# Mutations in a minibinder designed against Halomonas LptA

The target is the lipopolysaccharide export system protein LptA from Halomonas.

Target sequence: MKANAFFYGSLFSLALVLSASTVYAAPSDPVHVEADQLDIDQRAGTAVYRGNVEIRQGEMRLRGDQVEIERNEAGELSRATAIGDRAYMRHRPDGQEELMEGQARQIIYHLAERRVELINRAELTQAGDRFTGGRLEYFIDREVVQARSDVEGSENQRIRMTLQPEKPSK

Starting binder sequence: QNNKRIRFVFTEEEMEEMEKEYKEYLRRRRGDDDDDDDDDDDDDDFDNLLLLLYLAALRYYRNLYRKKESEEDEEQ

All structures and binding outcomes here are computed predictions, untested by experiment.

Mutant 1. L51→F amounts to a neutral change in predicted binding. In the binder's third helix, leucine and phenylalanine both rest against target L77, and binder F10 picks up a contact with target V31. The larger ring finds no additional partner, and the starting design remains the incumbent, the best design so far.

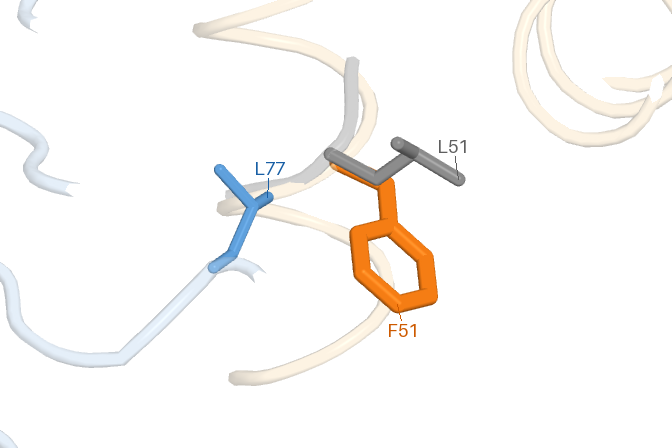
L51→F beside target L77, with the old side chain in gray, the new one in orange and the target in blue. Throughout, dashed lines are the polar contacts of just the one model drawn; a bond that most other predictions lack is treated as absent in the text.

Mutant 2. The predicted effect of R5→F, E16→M and L49→I is detrimental. Binder R5, just before the strand, forms salt bridges with target E34 and D36 and hydrogen bonds to the target backbone at G51 and N52; phenylalanine only grazes target A35 and D36. Binder I49 keeps target V31 and M60 but trades I55 for Q57, while binder position 16 makes no steady contact either way. Losing the arginine's polar network is a plausible cause, although it is not tested alone.

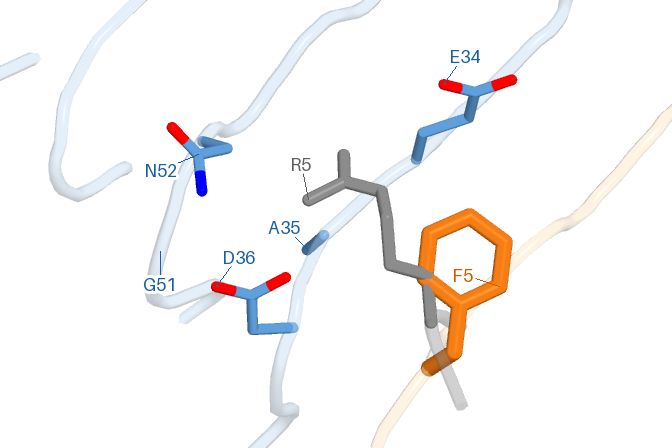
R5→F with target E34, A35, D36, G51 and N52.

Mutant 3. The verdict on K4→F is essentially unchanged predicted binding. Either side chain in this binder loop only brushes target D36, suggesting that the lysine's charge contributes little. Elsewhere, binder A57 gains target I40 and binder R5 loses its hydrogen bond to target G51. The incumbent stands.

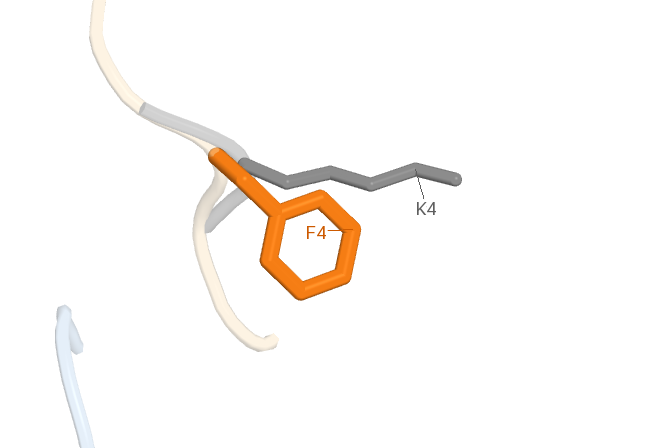
K4→F, with no target residue near enough to be drawn.

Mutant 4. For Y22→S, D42→L and F46→Y, predicted binding deteriorates relative to the incumbent. Binder F46, in the third helix, lies against target H91, Y109 and I140, whereas the tyrosine instead meets target L18, outside that site. Binder D47 also loses its salt bridge to target R114. The added hydroxyl may suit the original site poorly, but the other two mutations cannot be excluded, even though neither position has a steady contact before or after.

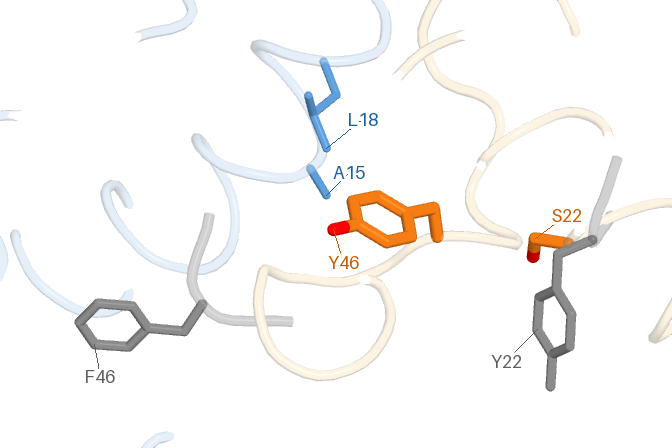
F46→Y and Y22→S with target A15 and L18, the old binder superimposed on the new pose.

Mutant 5. With F8→I, the predicted affinity of the binder for the target falls. F8 sits in the binder's strand, pairs its backbone with target V33 and sets its ring against target V33, L38 and Y49. The mutant cannot be placed reliably, so its contacts are unknown. A shorter side chain branched close to the backbone may reach this hydrophobic patch poorly.

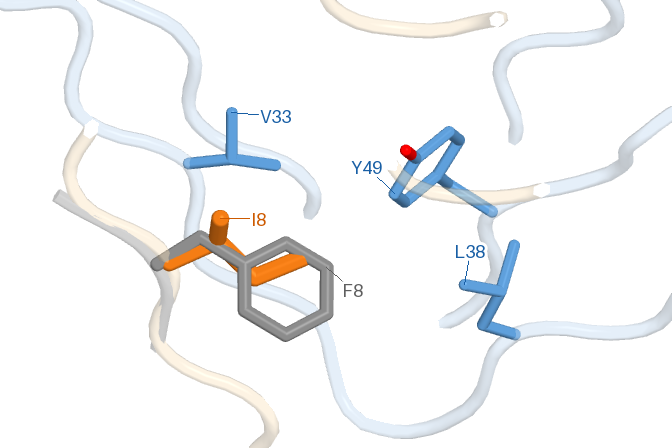
F8→I with target V33, L38 and Y49.

Mutant 6. Together, E19→P, L53→F and A57→R are a large predicted setback, and no dependable pose emerges. In the incumbent, binder L53 nestles among target V33, Y49, I55 and I69, and binder A57 touches target L38. Larger residues could crowd this surface, and arginine would bring a charge to it. Binder E19 has no steady contact, but proline could disrupt the first helix. These possibilities cannot be separated.

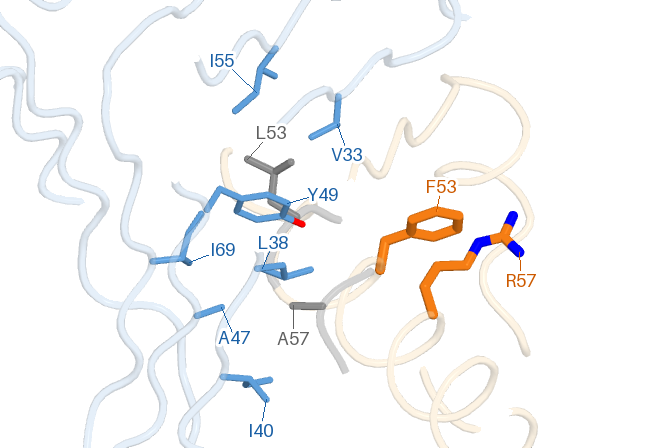
L53→F and A57→R laid onto the earlier design's pose, with target V33, L38, I40, A47, Y49, I55 and I69.

Mutant 7. The computed effect of D42→N on binding is neutral. Neither residue, in the binder's second helix, holds a lasting contact with the target, so this charge appears dispensable. Binder F46 adds a contact with target M60, but the incumbent is retained.

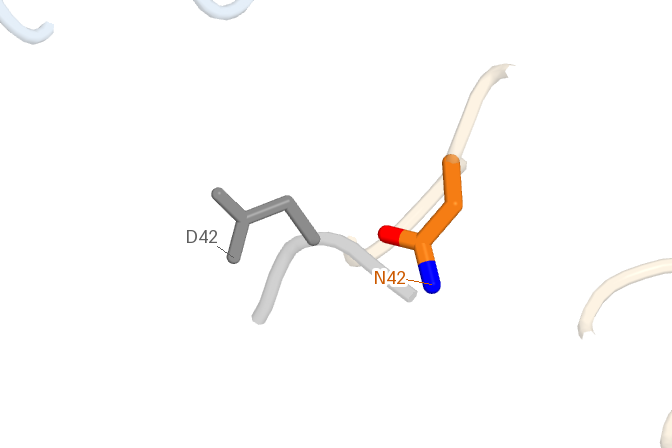
D42→N, with the old binder overlaid on the new pose and no target residue within drawing range.

Mutant 8. The verdict on Y60→Q is reduced predicted binding. Both residues touch target L38 from the binder's third helix, but binder M15 loses target V31 and binder L58 loses target I40. A broad aromatic ring probably covers the target leucine better than a polar amide does, and may help seat the rest of the binder.

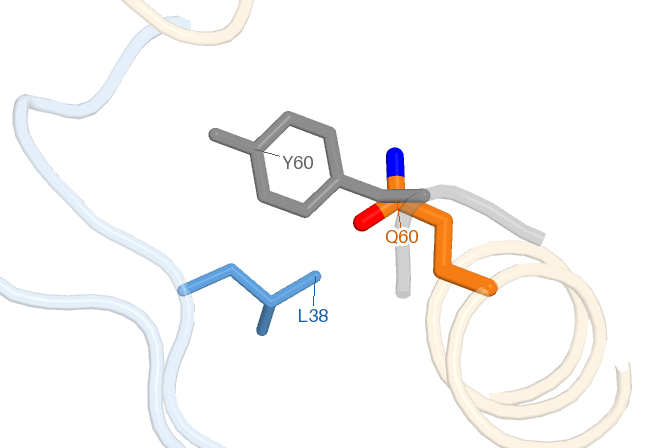
Y60→Q beside target L38.

Mutant 9. For Y61→W, modelled binding persists about unchanged. Either ring lies against target I40 from the binder's third helix. Tryptophan's extra surface brings no further steady contact, and the incumbent keeps its tyrosine.

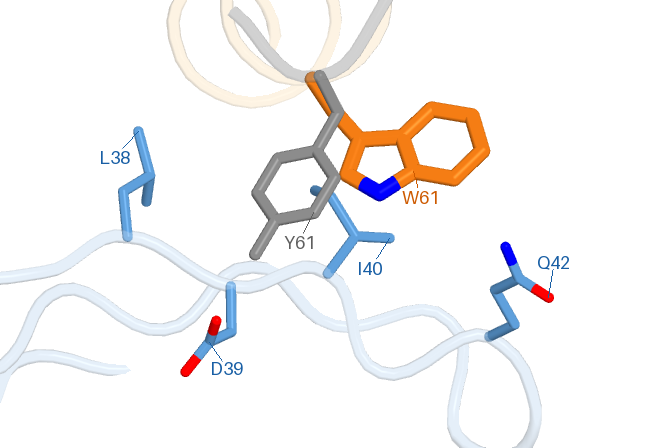
Y61→W with target L38, D39, I40 and Q42.

Mutant 10. With D42→S, the expected affinity stays about where it was, and the mutation is not kept. Serine, like aspartate and asparagine at this binder position, finds no stable partner on the target. Small polar residues appear interchangeable here.

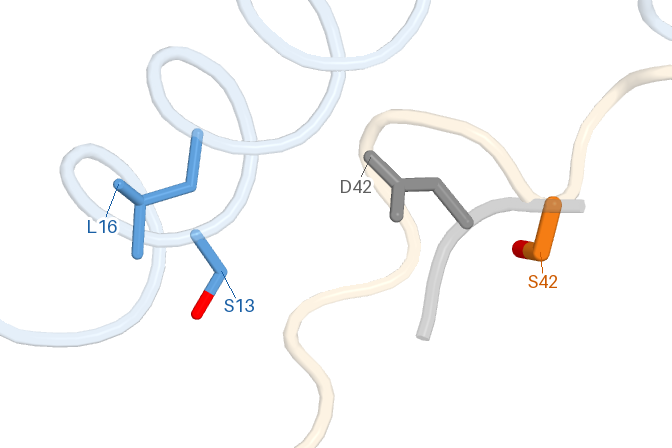
D42→S with target S13 and L16.

Mutant 11. F8→M is a predicted improvement and becomes the incumbent. Methionine preserves the strand's backbone hydrogen bond to target V33 and the packing against target V33 and Y49, though not L38. Binder L26 gains target G75, binder F46 exchanges target I140 for M60, and binder L58 loses target I40. Given the isoleucine result, a long, flexible, unbranched side chain may fit this patch while letting the surrounding interface settle.

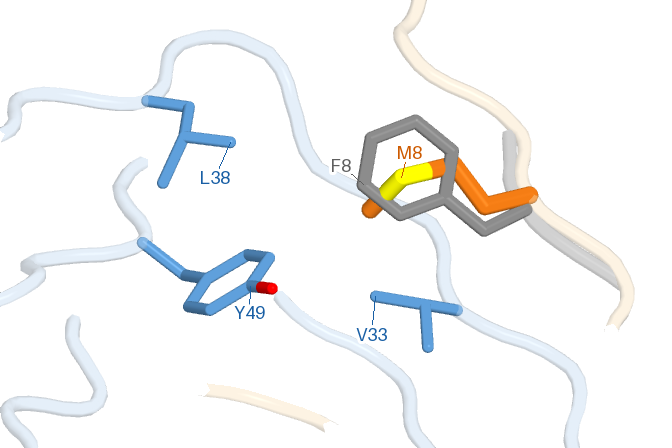
F8→M with target V33, L38 and Y49.

Mutant 12. The effect of L50→P on predicted binding is neutral. Binder L50 contacts target A80, Y109 and L111; proline contacts target R79 and Y109. Binder Y22 and L26 lose their contacts with target G75, and packing against target R114 passes from binder D44 to D47. Proline usually strains a helix, and the contacts do not explain its tolerance here. The incumbent keeps leucine.

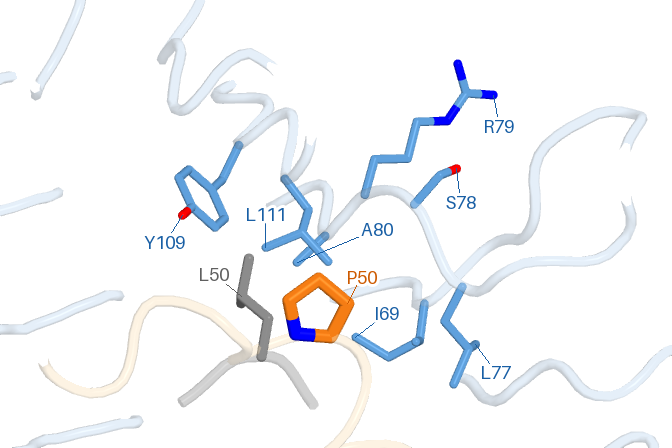
L50→P with target I69, L77, S78, R79, A80, Y109 and L111.

Mutant 13. The verdict on F10→L is improved predicted binding, and it is carried forward with F8→M. Both residues pair the binder's strand with the backbone of target V31, but leucine also packs against that valine. The smaller aliphatic side chain may fit more closely. The contacts explain the gain only partly, since binder M8 loses its packing with target V33 and Y49, and binder L52 loses target V31.

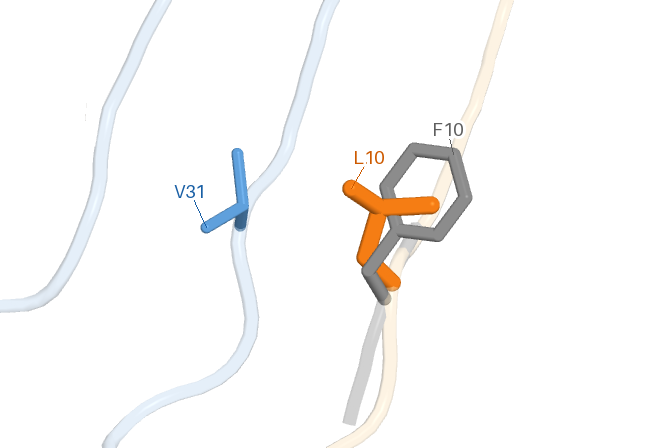
F10→L beside target V31.

Mutant 14. For N2→L, computed binding holds level with the incumbent, which stays in place. Neither residue engages the target steadily from the binder's N-terminal loop. Binder D44 loses its packing and salt bridge with target R114, and binder D45 loses target M60, suggesting that these contacts are not decisive.

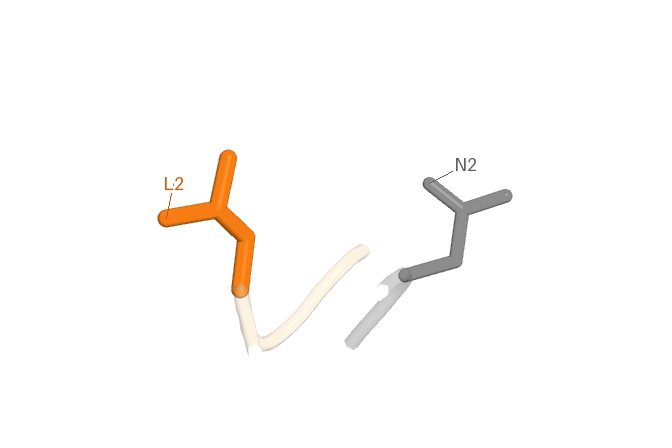
N2→L, with the old binder superimposed on the new pose and no target residue close enough to show.

Mutant 15. With D45→P, L49→M and L53→A, predicted affinity rises, and all three enter the incumbent. At the start of the binder's third helix, where proline is generally well accommodated, P45 keeps target M60 and adds D94. Binder M49 retains target V31, I55 and M60 and extends to R56 and Q57. Binder A53 gives up target I69 but keeps I55 and its own backbone hydrogen bond to target Y49. Elsewhere, binder M8 regains target V33 and Y49, binder M15 gains target P30, and binder D47 loses its salt bridge to target R114. The small alanine may let the helix settle while methionine reaches farther, but no single mutation can be credited.

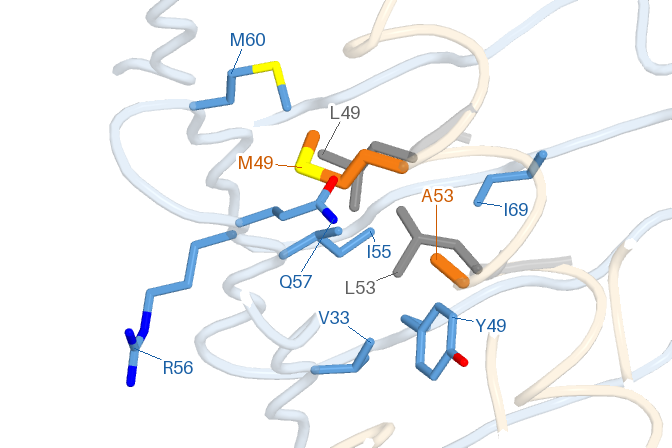
L49→M and L53→A with target V33, Y49, I55, R56, Q57, M60 and I69.

Mutant 16. N2→L, now made on the new incumbent, is again a neutral change in predicted binding. This binder position still has no steady target contact with either residue, so the added hydrophobic surface apparently goes unused. The mutation is not retained.

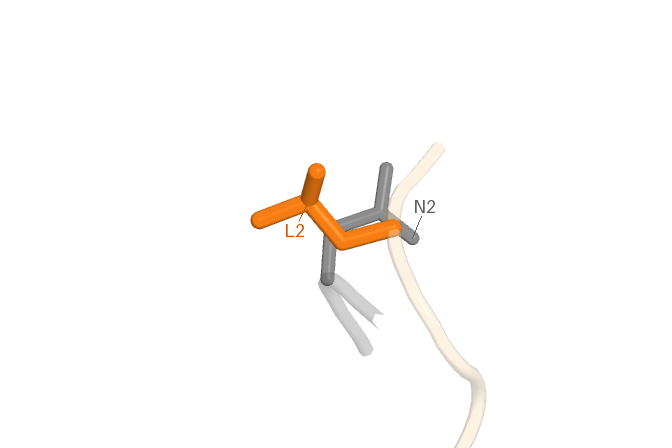
N2→L, with no target residue near enough to be drawn.

Mutant 17. The predicted effect of K4→Q, D47→N and A57→G is neutral, leaving the incumbent in place. Binder Q4, like lysine, only skims target D36. Binder N47 keeps the hydrogen bond to target Y109 and the packing with Y109 and L111, and adds a hydrogen bond to the target backbone at L111. Binder G57 keeps its backbone hydrogen bond to target Y49 but loses packing with target L38 and Y49. Binder R29 and L50 gain target G75 and L111, respectively. Gains and losses may offset each other.

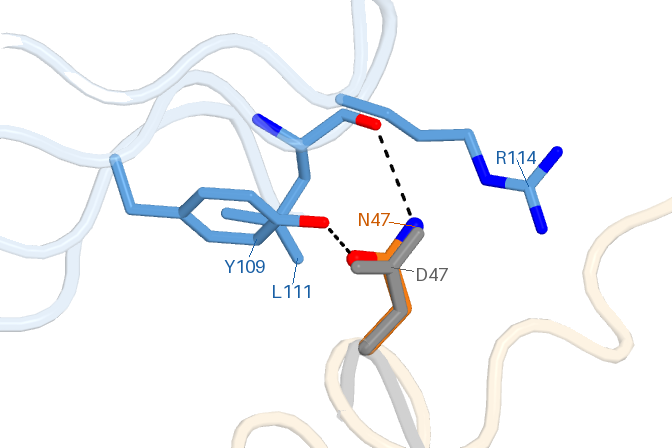
D47→N with target Y109, L111 and R114.

The best design overall is mutant 15, which carries F8→M, F10→L, D45→P, L49→M and L53→A. Its interface is modelled with confidence, and its predicted binding is far better than that of the starting design.

Final binder sequence: QNNKRIRMVLTEEEMEEMEKEYKEYLRRRRGDDDDDDDDDDDDDPFDNMLLLAYLAALRYYRNLYRKKESEEDEEQ

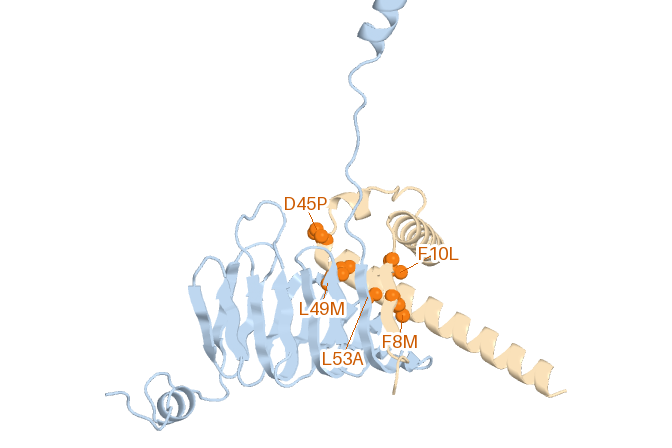
The final complex, with the target in pale blue, the binder in pale orange and side chains that differ from the start as orange spheres.

The predictions favor a binder that pairs a strand with the target and lays a hydrophobic helix alongside it. Binder I6, M8 and L10 make backbone hydrogen bonds to target A35, V33 and V31. Flexible methionine is preferred at binder position 8 and leucine at 10, each over phenylalanine. Just before the strand, arginine at binder position 5 appears well matched to the acidic target residues E34 and D36.

In the third helix, the favored design places binder F46 against target M60, M89, H91 and Y109, and combines proline at binder position 45, long methionine at 49 and small alanine at 53. Binder Y54, never varied, spans target A47, I69, R71 and L77. Tyrosine is preferred to glutamine at binder position 60, over target L38, and either tyrosine or tryptophan serves at 61, over target I40.

The predictions disfavor isoleucine at binder position 8 and glutamine at 60. Less certainly, because the evidence comes from combined mutations, they argue against removing binder R5, adding a hydroxyl to binder F46, or placing bulky residues at binder positions 53 and 57. The single mutations at binder positions 2, 4 and 42, which have little or no contact with the target, bring no predicted benefit.